Mutating a nanobody against ArsD

The target is the arsenical resistance operon transcriptional repressor ArsD from Lentisphaerota.

Target sequence: MKTLKIYDPPMCCSTGVCGPSVNSELVSFAGTVNGLKKAGINVERYNLSQQPQAFVMNPEVQRFLKEKGQQGLPIIFFNDDVAFEGRYPSRQELLDIVNIDSFPSENCKCKEGSKCCSGN

Starting nanobody, numbered sequentially like the target: QVQLVESGGGSVQAGGSLRLSCAASGTHSRLFTMGWFRQAPGKEREGVAALYVRNGKPYYADSVKGRFTVSLDNAKNTVYLQMNSLKPEDTALYYCAAAKPYHSDVFEPENYDYWGQGTQVTVSA

This is the structural model for those sequences.
Amino acid sequence: MKTLKIYDPPMCCSTGVCGPSVNSELVSFAGTVNGLKKAGINVERYNLSQQPQAFVMNPEVQRFLKEKGQQGLPIIFFNDDVAFEGRYPSRQELLDIVNIDSFPSENCKCKEGSKCCSGN
Amino acid sequence: QVQLVESGGGSVQAGGSLRLSCAASGTHSRLFTMGWFRQAPGKEREGVAALYVRNGKPYYADSVKGRFTVSLDNAKNTVYLQMNSLKPEDTALYYCAAAKPYHSDVFEPENYDYWGQGTQVTVSA
Repeated sequence: MKTLKIYDPPMCCSTGVCGPSVNSELVSFAGTVNGLKKAGINVERYNLSQQPQAFVMNPEVQRFLKEKGQQGLPIIFFNDDVAFEGRYPSRQELLDIVNIDSFPSENCKCKEGSKCCSGN
Repeated sequence: QVQLVESGGGSVQAGGSLRLSCAASGTHSRLFTMGWFRQAPGKEREGVAALYVRNGKPYYADSVKGRFTVSLDNAKNTVYLQMNSLKPEDTALYYCAAAKPYHSDVFEPENYDYWGQGTQVTVSA
């Protein structure tokens, strides 16, 4: 089962998209997360102000907070591996991560125009 | 936190082979990416080879494809770089690097959180 766990900084609601003055990055991220839920990805999302117990109950999140503080949030896990820290990924990055186990061996993982577009 | 220790560098004649090793220690969770970079005198650090730890899939710079092989031993938390058919232009200080989070550009140095001290590879004509 594919599981995405999202630990947000303090927010007034579960997505941070809860009033007229919202960050466009958070709107885009919320839309992508909703699409992943509809595609059958199990998504758990917590923020430090509304679900602090979730942060206490995850030892990796506690270590992260000790090392980087709450200013280092968000931290996002895919199947218990850290996938993103300190930023919200793009739609394509989220799609890449939820399909990481299906990547072909010759897939290119470089910027467009890079000399690294050869697998193996 | 995470410490990376390279070994296996040295001097070899053109056409020869070397195998670099990089042992990772001090992590409580899986590193997402491990890779090799190199820096020749007067040049910028460049990516050589990398893999995602989760799926083991390797990626290579065009300049080393077919000659170098990156691999992972999960049991030892160790990544290897087998370098065959070495050329004088492969002469550089080789660095092991690792990232906890995912990044799509595996050869961008800014995407890596942990770096080894480097091991010198010298290829004589």

All structures and binding outcomes here are computed predictions, and experiments might show something different.

Trial 1 makes Y59L/K100Q/V106H in the starting design, our reference until a variant betters it. Binder Tyr59 and Val106 rest against target Lys109, and binder Lys100 forms a salt bridge with target Glu60. True or false: these mutations make the nanobody a weaker binder?

Prediction: True, it is expected to be weaker. No reliable bound structure emerges. Neutral glutamine cannot keep the salt bridge, which may contribute.

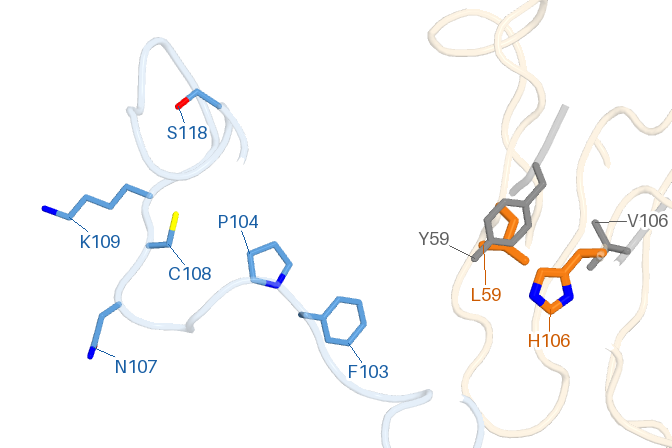
Y59L and V106H near target Phe103 and Lys109, with old side chains gray, new ones orange and target residues blue. Throughout, dashed lines are the polar contacts of just the one model drawn; the text follows the consensus of the predictions, so the two can differ.

Trial 2 is R54K/F107L. Binder Arg54, in CDR2, forms salt bridges with target Asp81 and Asp101, while binder Phe107, in CDR3, touches target Cys116. How does the variant's affinity compare with the reference's?

Prediction: It falls far short, and its placement is uncertain. Lysine keeps the charge but may not span both aspartates as arginine's broad guanidinium group does. Losing the phenylalanine ring could also matter.

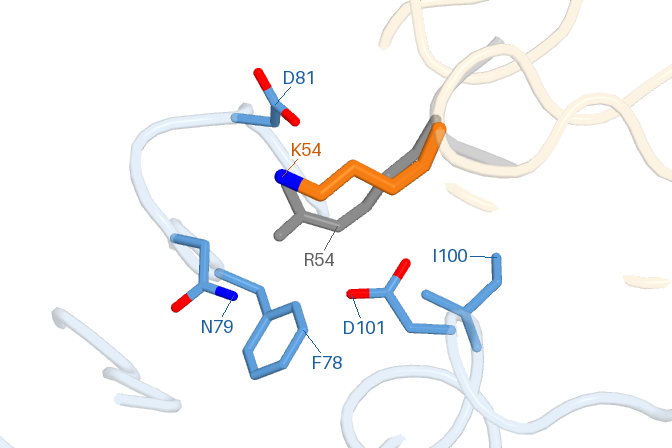
R54K near target Asp81 and Asp101.

Trial 3 puts K100R/S104P into CDR3. Binder Lys100 pairs with target Glu60, and binder Ser104 grazes target Asp96, Lys109 and Cys110. What is the net effect on binding?

Prediction: A net gain, and this variant becomes the reference. The nanobody shifts, and its Arg100 bridges to target Glu67 and Glu85 and touches Val82, though near the like charge of Lys68. Binder Pro104 only brushes target Glu93 and Lys111. The new salt bridges may help, as may a loop stiffened by proline.

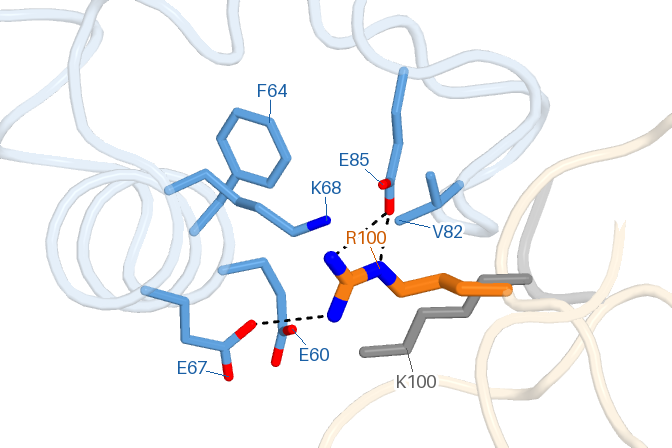
K100R near target Glu60, Glu67, Lys68 and Glu85.

Trial 4 is Y59N/P104I. Binder Tyr59, in CDR2, now has no consistent target contact, and binder Pro104 lightly touches target Glu93 and Lys111. In which direction does this pair push binding?

Prediction: Sharply downward, with no dependable complex. Such sparse contacts do not explain the drop, though either residue might support the shape of its loop.

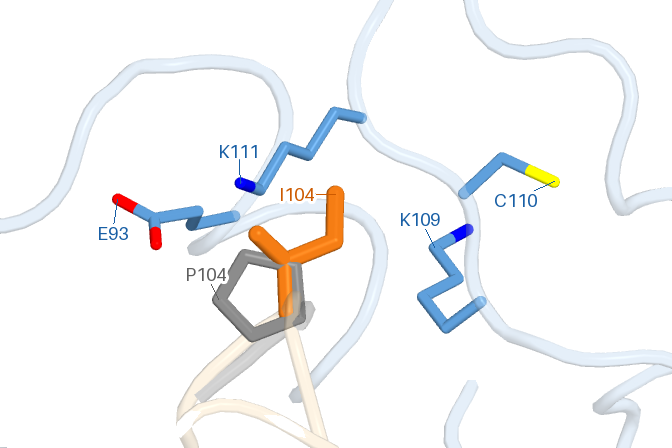
P104I near target Glu93 and Lys111.

Trial 5 is Y52N/R54N/P101L. Binder Tyr52 lies against target Ile100. Binder Arg54 bridges the two target aspartates and touches Phe78 and Ile100, while binder Pro101 meets target Phe84 and Glu85. Do these mutations weaken binding?

Prediction: Yes, greatly, and the binding mode is unresolved. Short, neutral asparagines probably give up both hydrophobic contact and charge pairing in CDR2. The leucine's own effect cannot be separated out.

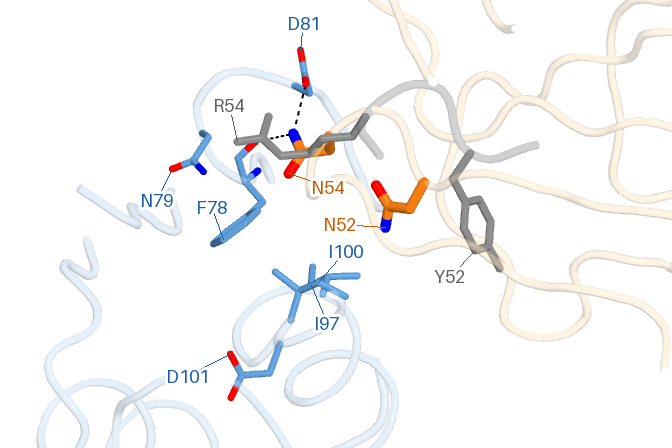
Y52N and R54N near target Asp81, Ile100 and Asp101.

Trial 6 puts R54L/K57W into CDR2. Binder Arg54 pairs with target Asp81 and Asp101, whereas binder Lys57 just reaches target Pro104. True or false: this variant binds more weakly?

Prediction: True, far more weakly, with no convincing bound arrangement. Leucine offers the aspartates neither charge nor hydrogen bonds, a likely cost whatever the bulky tryptophan does.

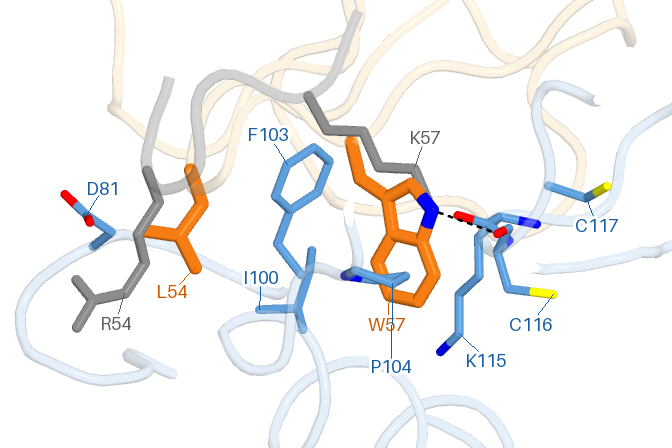
R54L and K57W near target Asp81, Ile100 and Pro104.

Trial 7 is R54L/Y59E, replacing the binder's salt-bridging Arg54 along with Tyr59, which has no regular partner. How does it compare with the reference in affinity?

Prediction: It falls well below, and cannot be reliably placed. Removing a positive charge and adding a negative one probably suits this acidic site poorly.

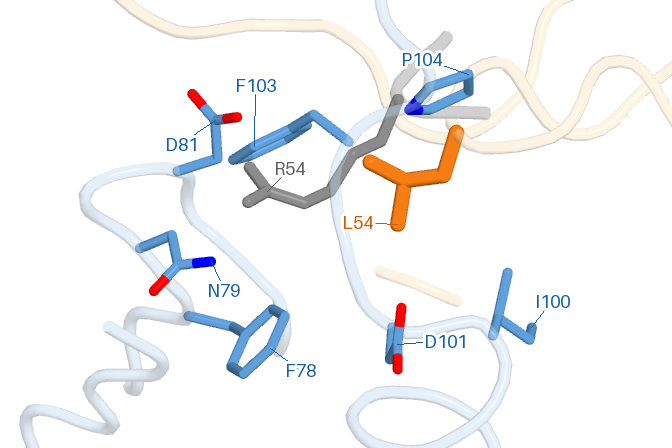
R54L near target Phe78, Asp81 and Asp101.

Trial 8 is P58Y/Y59L. Neither Pro58 nor Tyr59, in the binder's CDR2, keeps a lasting contact with the target. What is the net effect on binding?

Prediction: A large net loss. The new residues make no lasting contact either, but the nanobody moves and its Arg54 leaves target Phe78. The effect may be indirect, through the conformation of CDR2.

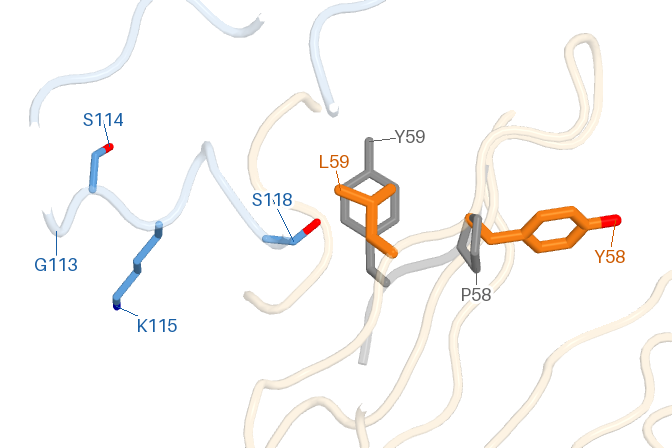
P58Y and Y59L with target Ser114 and Lys115.

Trial 9 puts N55E/K57R into CDR2. Binder Asn55 sits against target Ile100 and hydrogen-bonds to its backbone, and binder Lys57 skims target Pro104. Which way does binding move?

Prediction: Steeply downward, leaving no trustworthy structure. Glutamate lacks asparagine's hydrogen-bond donor and would bring negative charge near target Asp101, either of which could hurt.

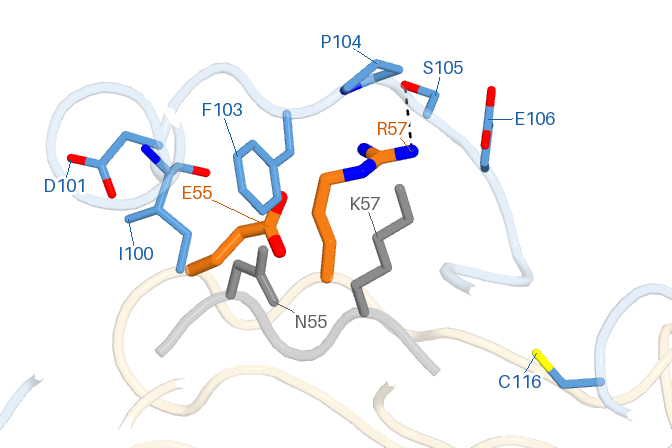
N55E and K57R near target Ile100, Asp101 and Pro104.

Trial 10 puts S29E/F32V into CDR1. Binder Ser29 grazes target Glu60 and Val82, and binder Phe32 covers target Ala83, Ile97 and Ile100. Does this pair weaken binding?

Prediction: Yes, severely, and no clear complex results. Valine may be too small to cover that hydrophobic patch, and target Glu60 may repel the new glutamate.

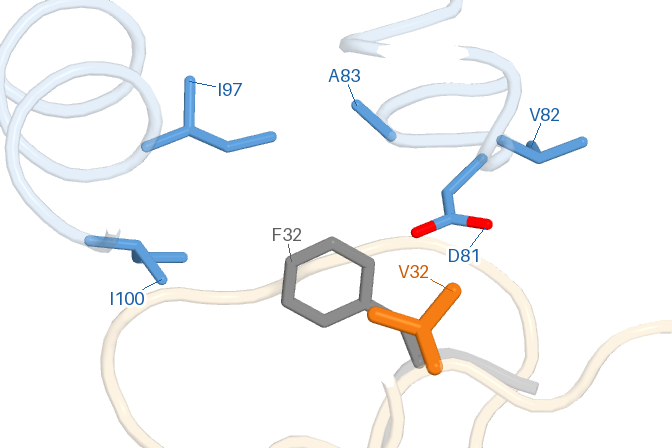
F32V near target Ala83, Ile97 and Ile100.

Trial 11 is S29F/F32W, enlarging binder Ser29 beside target Glu60 and binder Phe32 on the hydrophobic patch. True or false: the nanobody becomes a weaker binder?

Prediction: True, much weaker, and its position is in doubt. The added bulk might crowd CDR1, but this pair alone cannot show which mutation is responsible.

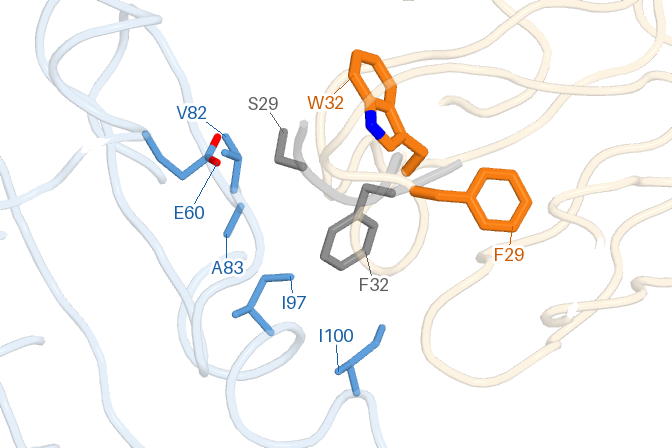
S29F and F32W, overlaid on the earlier design's pose, near target Glu60, Val82 and Ile97.

Trial 12 is F32W/P101L/H103Y. Binder Phe32 covers target Ala83, Ile97 and Ile100. In CDR3, Pro101 meets target Phe84 and Glu85, and binder His103 brushes target Arg87. How does the variant's affinity compare with the reference's?

Prediction: It outperforms the reference and replaces it. The nanobody shifts, and its Arg100 loses target Glu67 and Val82. Binder Trp32 keeps the patch and hydrogen-bonds to the backbone of target Val82, which phenylalanine's ring cannot do. Binder Leu101 lies along the target strand from Val82 to Glu85, while binder Tyr103 scarcely reaches target Arg87. A fuller grip on the strand plausibly explains the gain. F32W and P101L each appear in an earlier losing variant, so the accompanying mutations seem to matter.

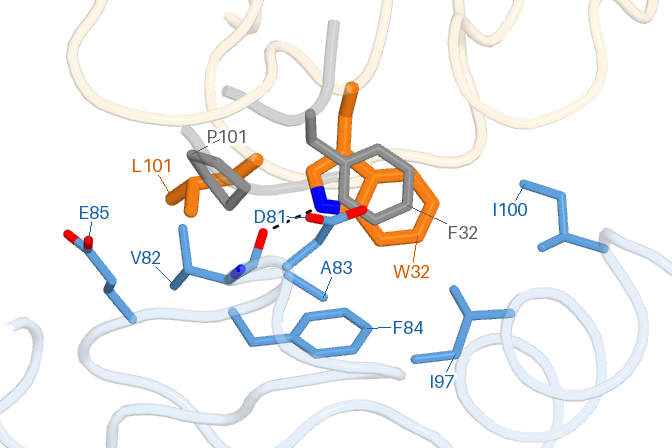
F32W and P101L near target Val82, Ala83, Phe84 and Glu85.

Trial 13 is R30K/G56N/Y102L. Binder Arg30 forms a salt bridge with target Asp81, and binder Gly56 has no stable contact. Binder Tyr102 pairs backbone to backbone with target Ala83, touches Phe84, Glu93 and Ile97, and hydrogen-bonds to Asp96. What is the net effect on binding?

Prediction: A heavy net loss. Binder Lys30 touches target Asp81 without the salt bridge, and binder Asn56 finds no partner. Binder Leu102 keeps the backbone pairing and adds a backbone hydrogen bond to target Arg87, but loses Glu93 and Asp96. CDR2 also sheds contacts. The shorter side chains at 30 and 102 probably cannot reach as much of the site.

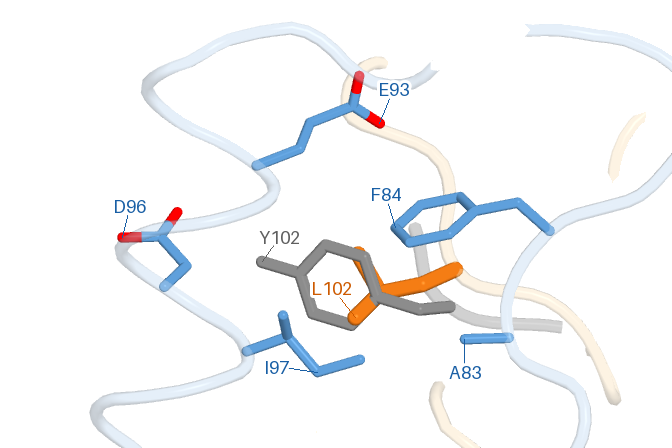
Y102L near target Ala83, Phe84, Asp96 and Ile97.

Trial 14 puts Y103W/P104S into CDR3. Binder Tyr103 grazes target Arg87, and binder Pro104 now rests on target Glu93. In which direction do these mutations push binding?

Prediction: Upward, making this the reference. Binder Trp103 lies against target Arg87, while the restored Ser104 only skims target Glu93. Binder Tyr102 gains a backbone hydrogen bond to target Arg87 and loses its bond to Asp96. Tryptophan's broad, electron-rich ring suits arginine and may drive the gain, although serine could also relax the loop.

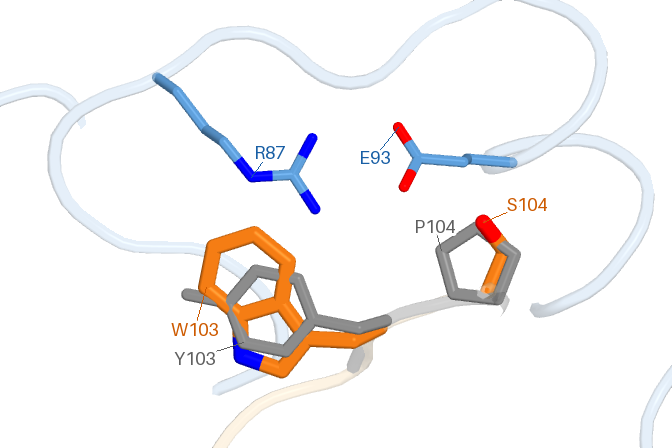
Y103W and P104S near target Arg87 and Glu93.

Trial 15 is G56R/L101M. Binder Gly56, in CDR2, has no steady partner, and binder Leu101 spans target Val82 to Glu85. Does this pair weaken binding?

Prediction: Yes, substantially. Binder Met101 retains only target Phe84 and Glu85, and binder Arg56 makes no lasting contact, though binder Tyr102 regains target Asp96. Branched leucine may fit the strand better, or CDR2 may need glycine's backbone freedom.

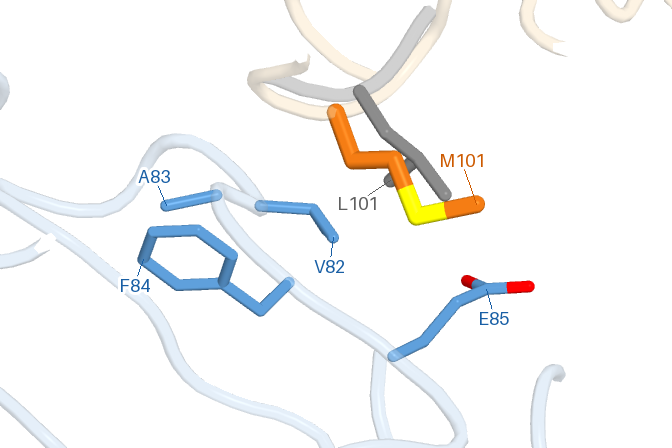
L101M beside target Val82 through Glu85.

Trial 16 puts R100Y/Y102G into CDR3. Binder Arg100 pairs with target Glu85 near Lys68. Binder Tyr102 contacts target Ala83, Phe84, Arg87, Glu93 and Ile97. True or false: these mutations give a weaker binder?

Prediction: True, far weaker, with no credible bound structure. Losing a salt bridge and a well-packed ring together is the likely cause, and glycine may also loosen the loop.

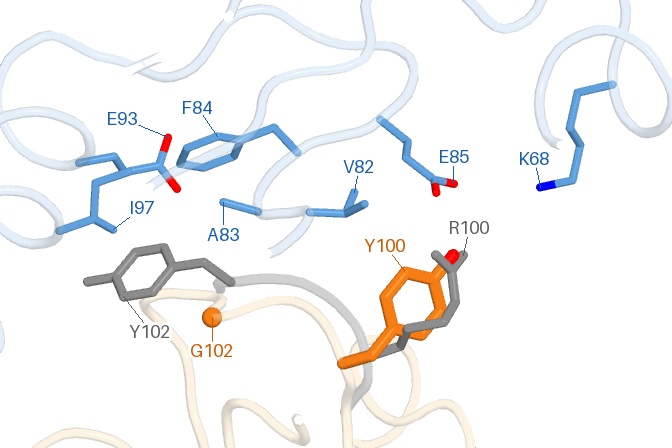
R100Y and Y102G, overlaid on the earlier design's pose, near target Phe84, Glu85 and Ile97.

The best design comes from trial 14. It carries F32W/K100R/P101L/H103Y's successor at 103, tryptophan, giving F32W/K100R/P101L/H103W overall, and is predicted to bind far better than the start.

Final sequence: QVQLVESGGGSVQAGGSLRLSCAASGTHSRLWTMGWFRQAPGKEREGVAALYVRNGKPYYADSVKGRFTVSLDNAKNTVYLQMNSLKPEDTALYYCAAARLYWSDVFEPENYDYWGQGTQVTVSA

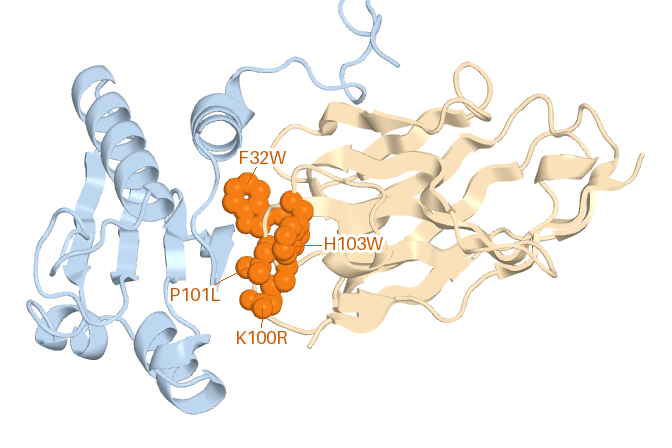
The final complex, with the target pale blue, the binder pale orange and side chains that differ from the start as orange spheres.

The predictions favor a binder that covers the target's Val82 to Glu85 strand and the neighboring Ile97 and Ile100 with large hydrophobic side chains: Trp32, Tyr52, Leu101 and Tyr102. Binder Trp32, Asn55 and Tyr102 also hydrogen-bond to the target backbone, and binder Trp103 lies against target Arg87. Around this core, they favor binder arginines at 30, 54 and 100, facing target Asp81, Asp101 and Glu85.

Because every trial combines mutations, these individual preferences are inferences. With that caution, the predictions argue against replacing those arginines, even with lysine, shrinking the rings at 32 and 102, or adding negative charge near the acidic site. They also favor keeping binder Gly56 and Tyr59, since every variant that alters either is modelled to bind less well.